# Designing a minibinder against a Spiroplasma transposase family protein

The binder covers a surface of helices and loops on a transposase family protein from an unclassified Spiroplasma. Leucine, valine and phenylalanine side chains lie there among asparagines and charged residues, alongside stretches of backbone open to hydrogen bonding.

Target sequence: MTYFELKDKSDQYFRKIVGINKLVFNEILNILLEHQKLKTTIGGRPYKMSIEDRLVMSLRYLYENRTYHSIGAEYGMVDTTALRNIRSIEDILIKNNKFNNLTNKNIFLKRRIKK

Starting design: MSLEEFKEMIRREYGELVLALPSKNPDFNVAVFREDGQYIMAVFEGEDPDFRVGSNDRELMIRLAREQAQE

Here is the predicted structure of the unmutated complex.
């Protein structure tokens, strides 16, 4: 599932797929876009997958508790490539000390009914 | 639930309260609290958590909470 497919869905739909709402997603995306902008000033090759799609894949990996093989197959890549993409996203976020705890470990995202 | 009841719920069940805000949508409240060595911004429907994110950046979590409350 791509960012293009998700960006125009309702906030509720987006949150149920990705695990966070659009406001928080866009804040994370802005951090990644600024990091990408600095990298492009040194003349590197563009990535095949957009930064938006890499973030969606990474968040779904964490939220759905997927394996690298499983999420990689969905996005058309082998497990080691999926690992590198996901790790690079996490490293940027941790290095900037912005988001230490994105995830499915947040049981509150899935809480349904209390007794 | 009043905002004061919400604050007490956060203090009782989660962590040291930093900020609590009523959302523009009256079904929701937003909190920032300290838990396990980091700051959490969390959105609640009543007592039920909707989603949360965590960061060592206190001011980022407060800014996100204020923006979230305008939702």

The 71-residue binder uses mainly its fourth strand, which runs beside the target loop around Phe99, and its second helix, which lies over target Leu23, Glu27 and Phe99. All structures and changes in binding described here come from computation, and none has been measured. Each mutant is made from the running best and compared with it.

Mutant 1. Arg52→Met/Ser55→Glu changes the binder's fourth strand, where Arg52 rests against target Phe108 and Ser55 hydrogen-bonds to the backbone of target Lys98. Computed binding goes down sharply, and the pair is dropped. No reliable bound arrangement emerges. Glutamate probably cannot replace serine's short hydrogen bond, though the effects of the two mutations cannot be separated.

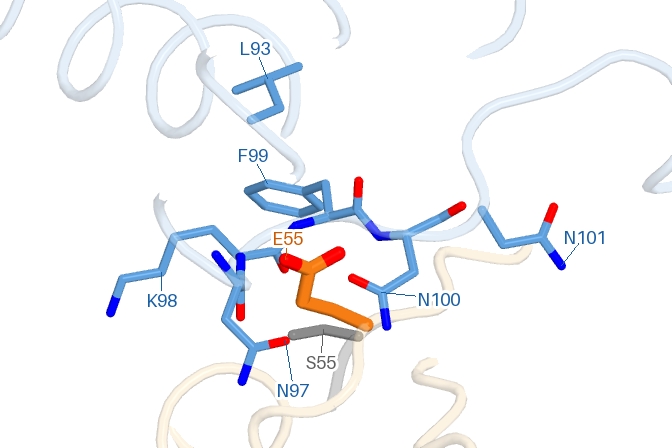
Ser55→Glu is overlaid on the earlier pose near target Asn97, Lys98 and Phe99, with the old side chain gray, the new one orange and target residues blue. Throughout, dashed lines are the polar contacts of just the one model drawn; the description keeps to bonds found in a majority of the models.

Mutant 2. Arg52→Gln removes the charge from the strand residue lying against target Phe108. The prediction is essentially unchanged, so arginine stays. Glutamine contacts target Ile107 instead, which suggests that this position does not need a positive charge.

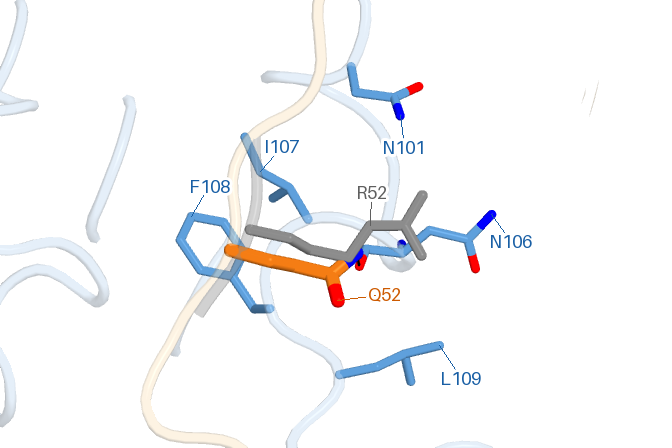
Arg52→Gln is shown with target Ile107, Phe108 and Leu109.

Mutant 3. Pro49→Leu replaces a strand proline that touches target Phe108 and Arg111. The mutant ranks better and becomes the running best. Leucine only grazes target Asn104, and binder Arg52 loses its contact with Phe108, so the contacts do not explain the gain. Freeing the backbone from proline's ring may contribute, although that need not make every replacement suitable.

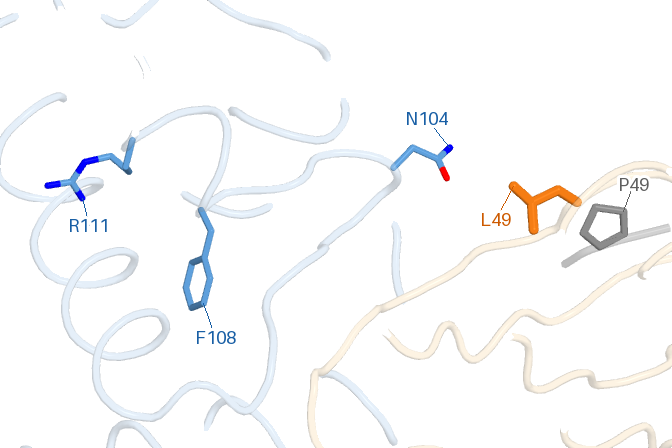
Pro49→Leu is shown with target Asn104, Phe108 and Arg111.

Mutant 4. Leu60→Tyr/Leu64→Gly alters the binder's second helix, where Leu60 meets target Lys98 and Phe99, and Leu64 meets Glu27 and Phe99. This pair comes out far behind in the prediction and is discarded. The binder can no longer be placed with confidence. Glycine removes a nonpolar side chain and tends to loosen helices, a plausible cause, but tyrosine's hydroxyl may also fit poorly.

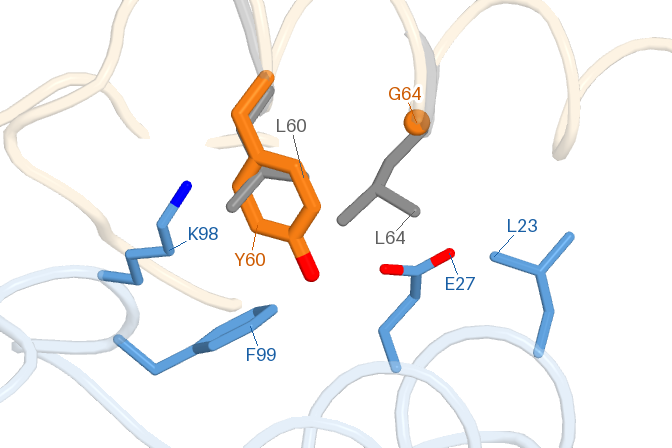
Leu60→Tyr/Leu64→Gly is overlaid on the earlier pose beside target Leu23, Glu27, Lys98 and Phe99.

Mutant 5. Ser55→Trp exchanges the serine bonded to the backbone of target Lys98 for an aromatic residue. It ranks far worse, and serine is retained. The model finds no dependable pose. Together with the glutamate mutant, this suggests that the site needs a small side chain able to donate a hydrogen bond close to the target loop.

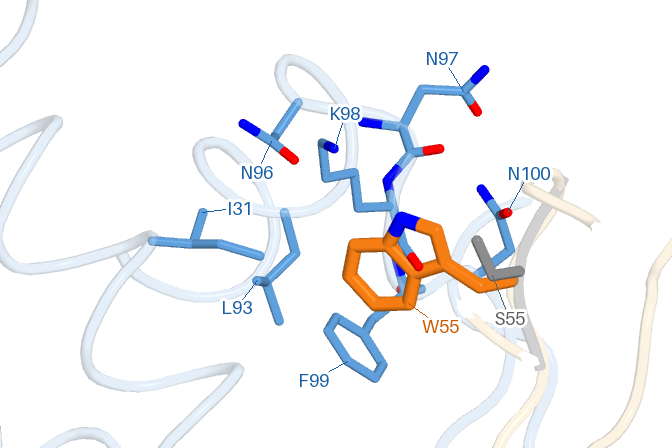
Ser55→Trp is overlaid on the earlier pose among target Ile31, Leu93, Asn97, Lys98 and Phe99.

Mutant 6. Leu60→Phe puts a ring at the helix position that contacts target Lys98 and Phe99. Computed binding goes up, and Phe60 joins Leu49 in the running best. The ring keeps the same partners, while binder Val53 loses target Val24 and binder Asn56 loses target Asn97. A broader nonpolar face probably fits better against Phe99 and the hydrocarbon stem of Lys98.

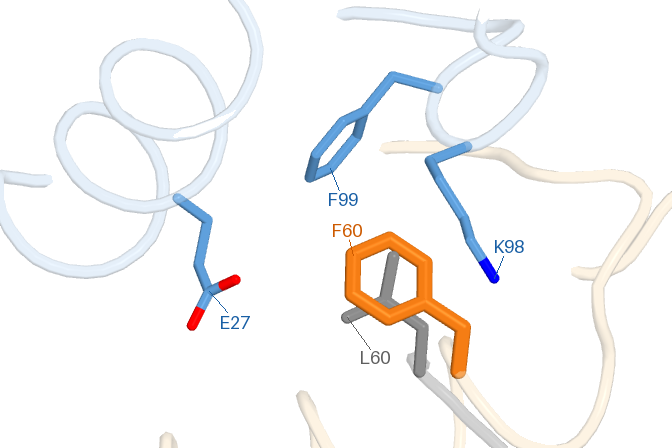
Leu60→Phe is shown with target Glu27, Lys98 and Phe99.

Mutant 7. Gln68→Lys changes a helix residue that hydrogen-bonds to target Asn21. The mutant falls far behind in the prediction, so glutamine stays. There is no trustworthy pose to inspect. Glutamine's neutral amide can both donate and accept hydrogen bonds, whereas lysine's charged tip only donates, which may suit Asn21 less well.

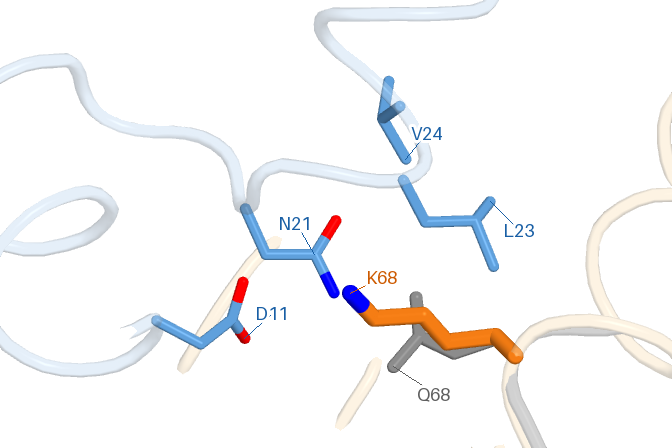
Gln68→Lys is overlaid on the earlier pose near target Asp11, Asn21, Leu23 and Val24.

Mutant 8. Glu67→Lys reverses a negative charge on the helix close to target Glu27, itself negative. The ranking hardly moves, and the mutation is not kept. Lysine forms a salt bridge with Glu27 and leans on target Leu23, while binder Val53 and Leu64 gain contact with target Val24. The cost of stripping water from the charges may offset their attraction, so a new salt bridge is no guarantee of a gain.

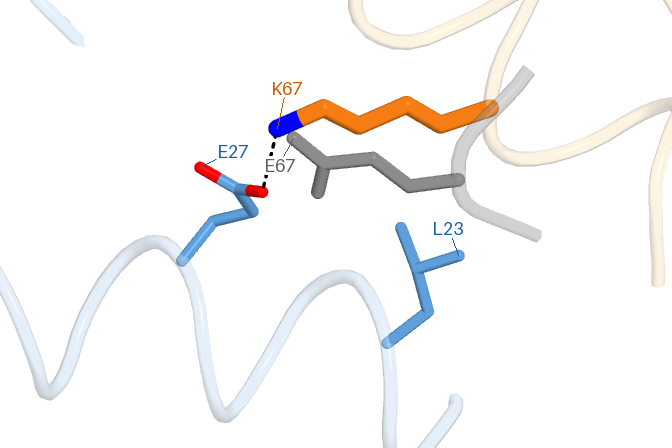
Glu67→Lys is shown with target Leu23 and Glu27.

Mutant 9. Gln68→Phe swaps the amide bonded to target Asn21 for a nonpolar ring. Computed binding drops steeply, leaving the running best unchanged. The binder shifts, and the ring only brushes target Arg15, Asn21 and Leu23. Binder Asp50 also loses its backbone hydrogen bond and packing with Arg15. With lysine and phenylalanine both faring badly, glutamine's particular hydrogen bonding seems to help position this end of the helix.

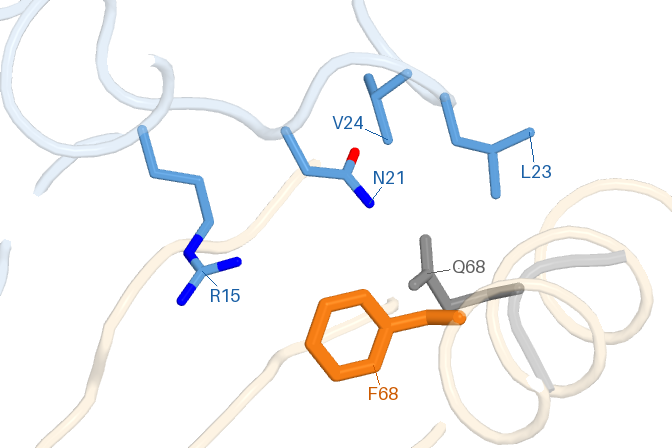
Gln68→Phe is shown with target Arg15, Asn21, Leu23 and Val24.

Mutant 10. Leu49→His replaces the strand leucine that lightly touches target Asn104. It ranks much worse, and leucine remains. In a shifted pose, histidine just reaches target Arg112, and binder Phe51 leaves target Arg15 and Asn21. Simply lacking proline is apparently not enough at position 49, but such faint contacts do not show why leucine is preferred.

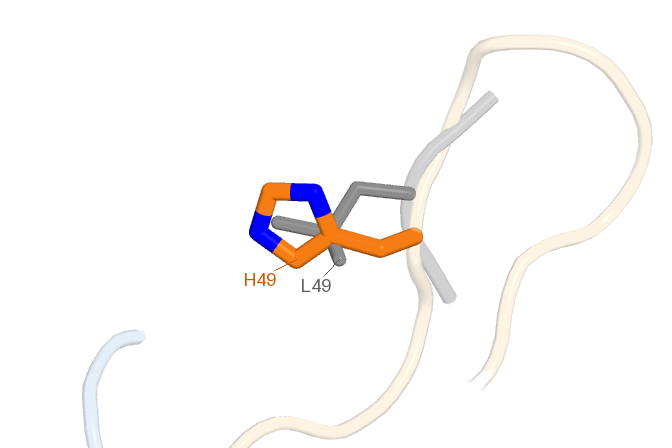
Leu49→His is shown with the old binder overlaid on the new pose and no target residue near enough to draw.

Mutant 11. Gly54→Gln adds a side chain where the binder's strand pairs, backbone to backbone, with target Asn100 and Asn101. The prediction puts it far behind, and glycine is kept. Glutamine lies against Asn101, but its backbone no longer makes that pairing, and the binder moves. A side chain here probably crowds the close approach of the two chains.

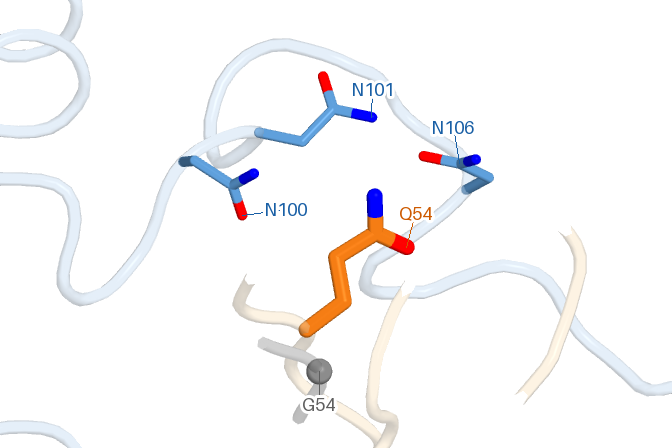
Gly54→Gln is shown with target Asn100, Asn101 and Asn106.

Mutant 12. Glu67→Val makes the helix position near target Glu27 nonpolar. Computed binding goes down a long way, so the mutation is set aside. Valine contacts target Leu23, but the pose shifts and binder Gly54 loses its backbone bond to target Asn101. Valine branches at its beta carbon, next to the backbone. Helices tolerate that poorly, which may outweigh the relief of charge repulsion.

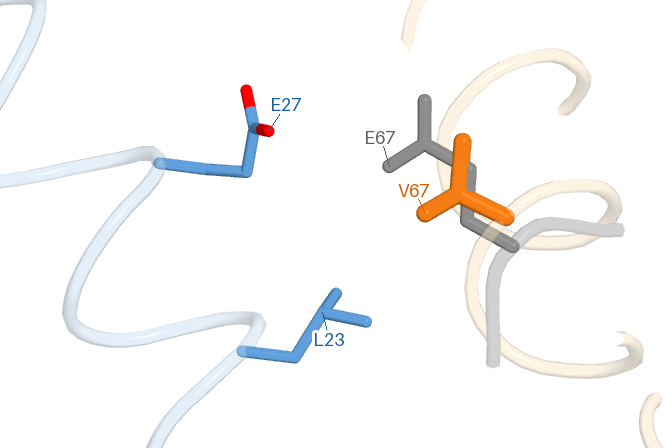
Glu67→Val is shown with target Leu23 and Glu27.

Mutant 13. Val53→Met/Glu67→Leu changes both the strand valine touching target Phe99 and the helix glutamate near target Glu27. The pair comes out ahead in the prediction and is carried forward. Met53 reaches target Ile20 as well as Phe99. Leu67 rests on target Leu23 and Glu27 and makes a backbone hydrogen bond to Asn21. As the binder resettles, its Asp50 and Phe51 give up packing against target Arg15, its Phe28 takes up that contact, and Asp50 hydrogen-bonds to target Tyr63. Longer nonpolar reach and less repulsion are plausible reasons, but neither mutation can be credited alone.

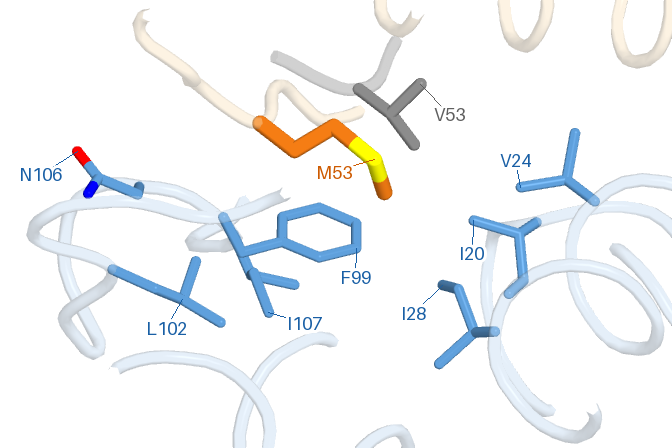
Val53→Met is shown with target Ile20, Val24, Ile28 and Phe99.

Mutant 14. Phe28→Tyr/Glu71→Gln alters a ring on the binder's second strand that touches target Arg15, and the terminal glutamate lying against the like-charged target Asp11. Computed binding stays about level, and neither mutation is adopted. Tyr28 still meets Arg15, and Gln71 touches target Asp11 and Asn21. Both positions may be tolerant, though opposing effects could also cancel.

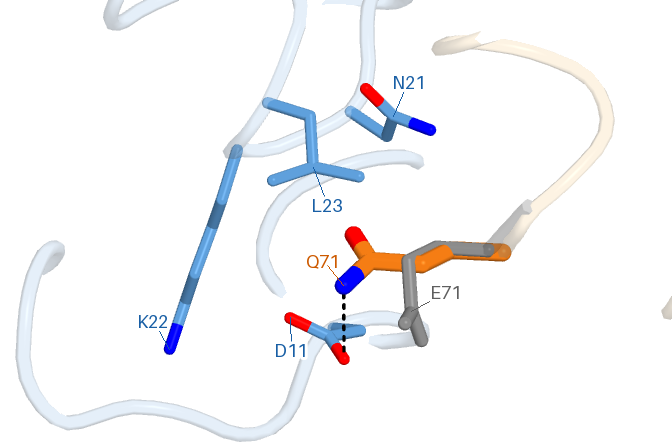
Glu71→Gln is shown with target Asp11, Asn21, Lys22 and Leu23.

Mutant 15. Ser23→Val/Phe51→Pro changes a binder loop serine that skims target Arg15 and a strand phenylalanine seated on target Gly19, Ile20 and Tyr63. The mutant ranks far worse and is dropped. Val23 has no lasting target contact, while Pro51 keeps Gly19 and Tyr63 but trades Ile20 for Arg111. The pose shifts, separating binder Met53 from target Phe99 and binder Leu64 from target Val24. Proline is the likelier cause, since it removes the aromatic ring and can distort a strand, but it is not tested alone.

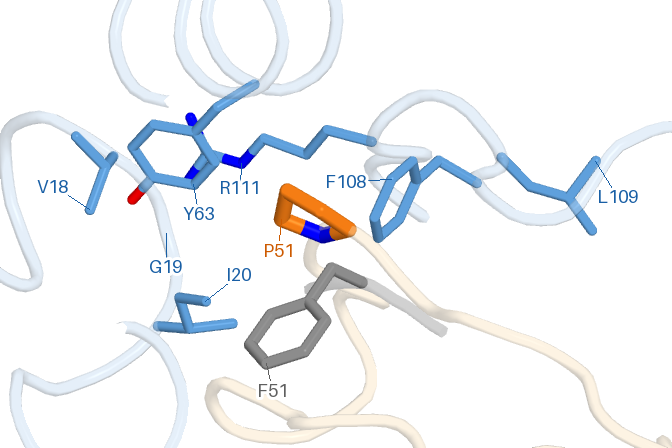
Phe51→Pro is shown with target Gly19, Ile20, Tyr63 and Arg111.

Mutant 16. Leu67→Ile moves the branch point of the helix residue that contacts target Leu23 and Glu27 and has a backbone hydrogen bond to Asn21. Computed binding goes down, and leucine stays. In a shifted pose, isoleucine keeps Asn21 and Leu23 but exchanges Glu27 for target Val24. As with valine, beta branching probably suits this helix position poorly.

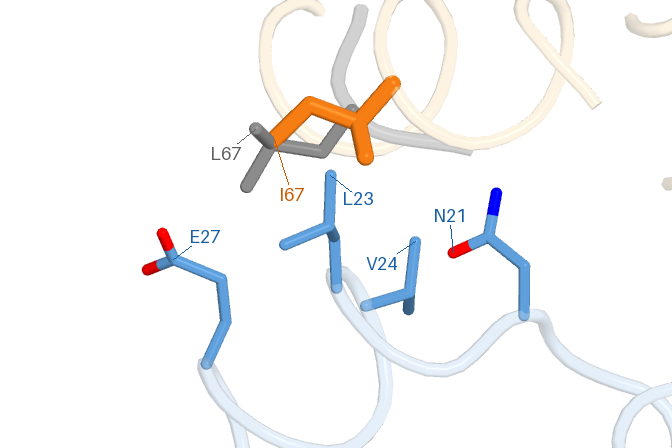
Leu67→Ile is shown with target Asn21, Leu23, Val24 and Glu27.

The best design overall is mutant 13, which carries Pro49→Leu/Val53→Met/Leu60→Phe/Glu67→Leu and ranks far better than the start in the prediction.

Final sequence: MSLEEFKEMIRREYGELVLALPSKNPDFNVAVFREDGQYIMAVFEGEDLDFRMGSNDREFMIRLARLQAQE

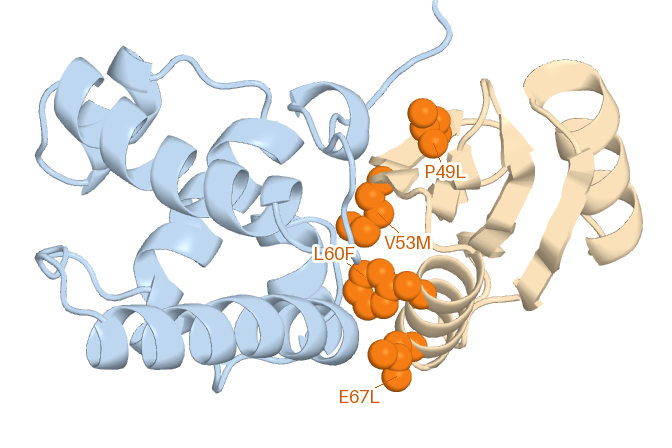
The whole final complex is shown with the target pale blue, the binder pale orange and the side chains that differ from the start as orange spheres.

The predictions favor a nonpolar center shared between the binder's strand and helix. Binder Met53, Phe60 and Leu64 gather around target Phe99, with phenylalanine preferred to leucine at position 60. Binder Phe51 covers target Gly19, Ile20 and Tyr63, and binder Leu67 covers target Leu23. Leucine is also favored at binder position 49, where it ends up against target Lys110, though the reason is unclear.

Around that center, the predictions favor a small serine at binder position 55 for the backbone of target Lys98, glycine at 54, and glutamine at 68 for target Asn21. Binder Asp57 and Arg63 form salt bridges with target Lys98 and Glu27 respectively, although no mutant tests them, while the charge at binder position 52 appears dispensable. The computed results argue against large side chains at 54 or 55, histidine at 49, beta branching at 67 and loss of the amide at 68. Proline at 51 and glycine at 64 also look best avoided, though that evidence comes only from paired mutations.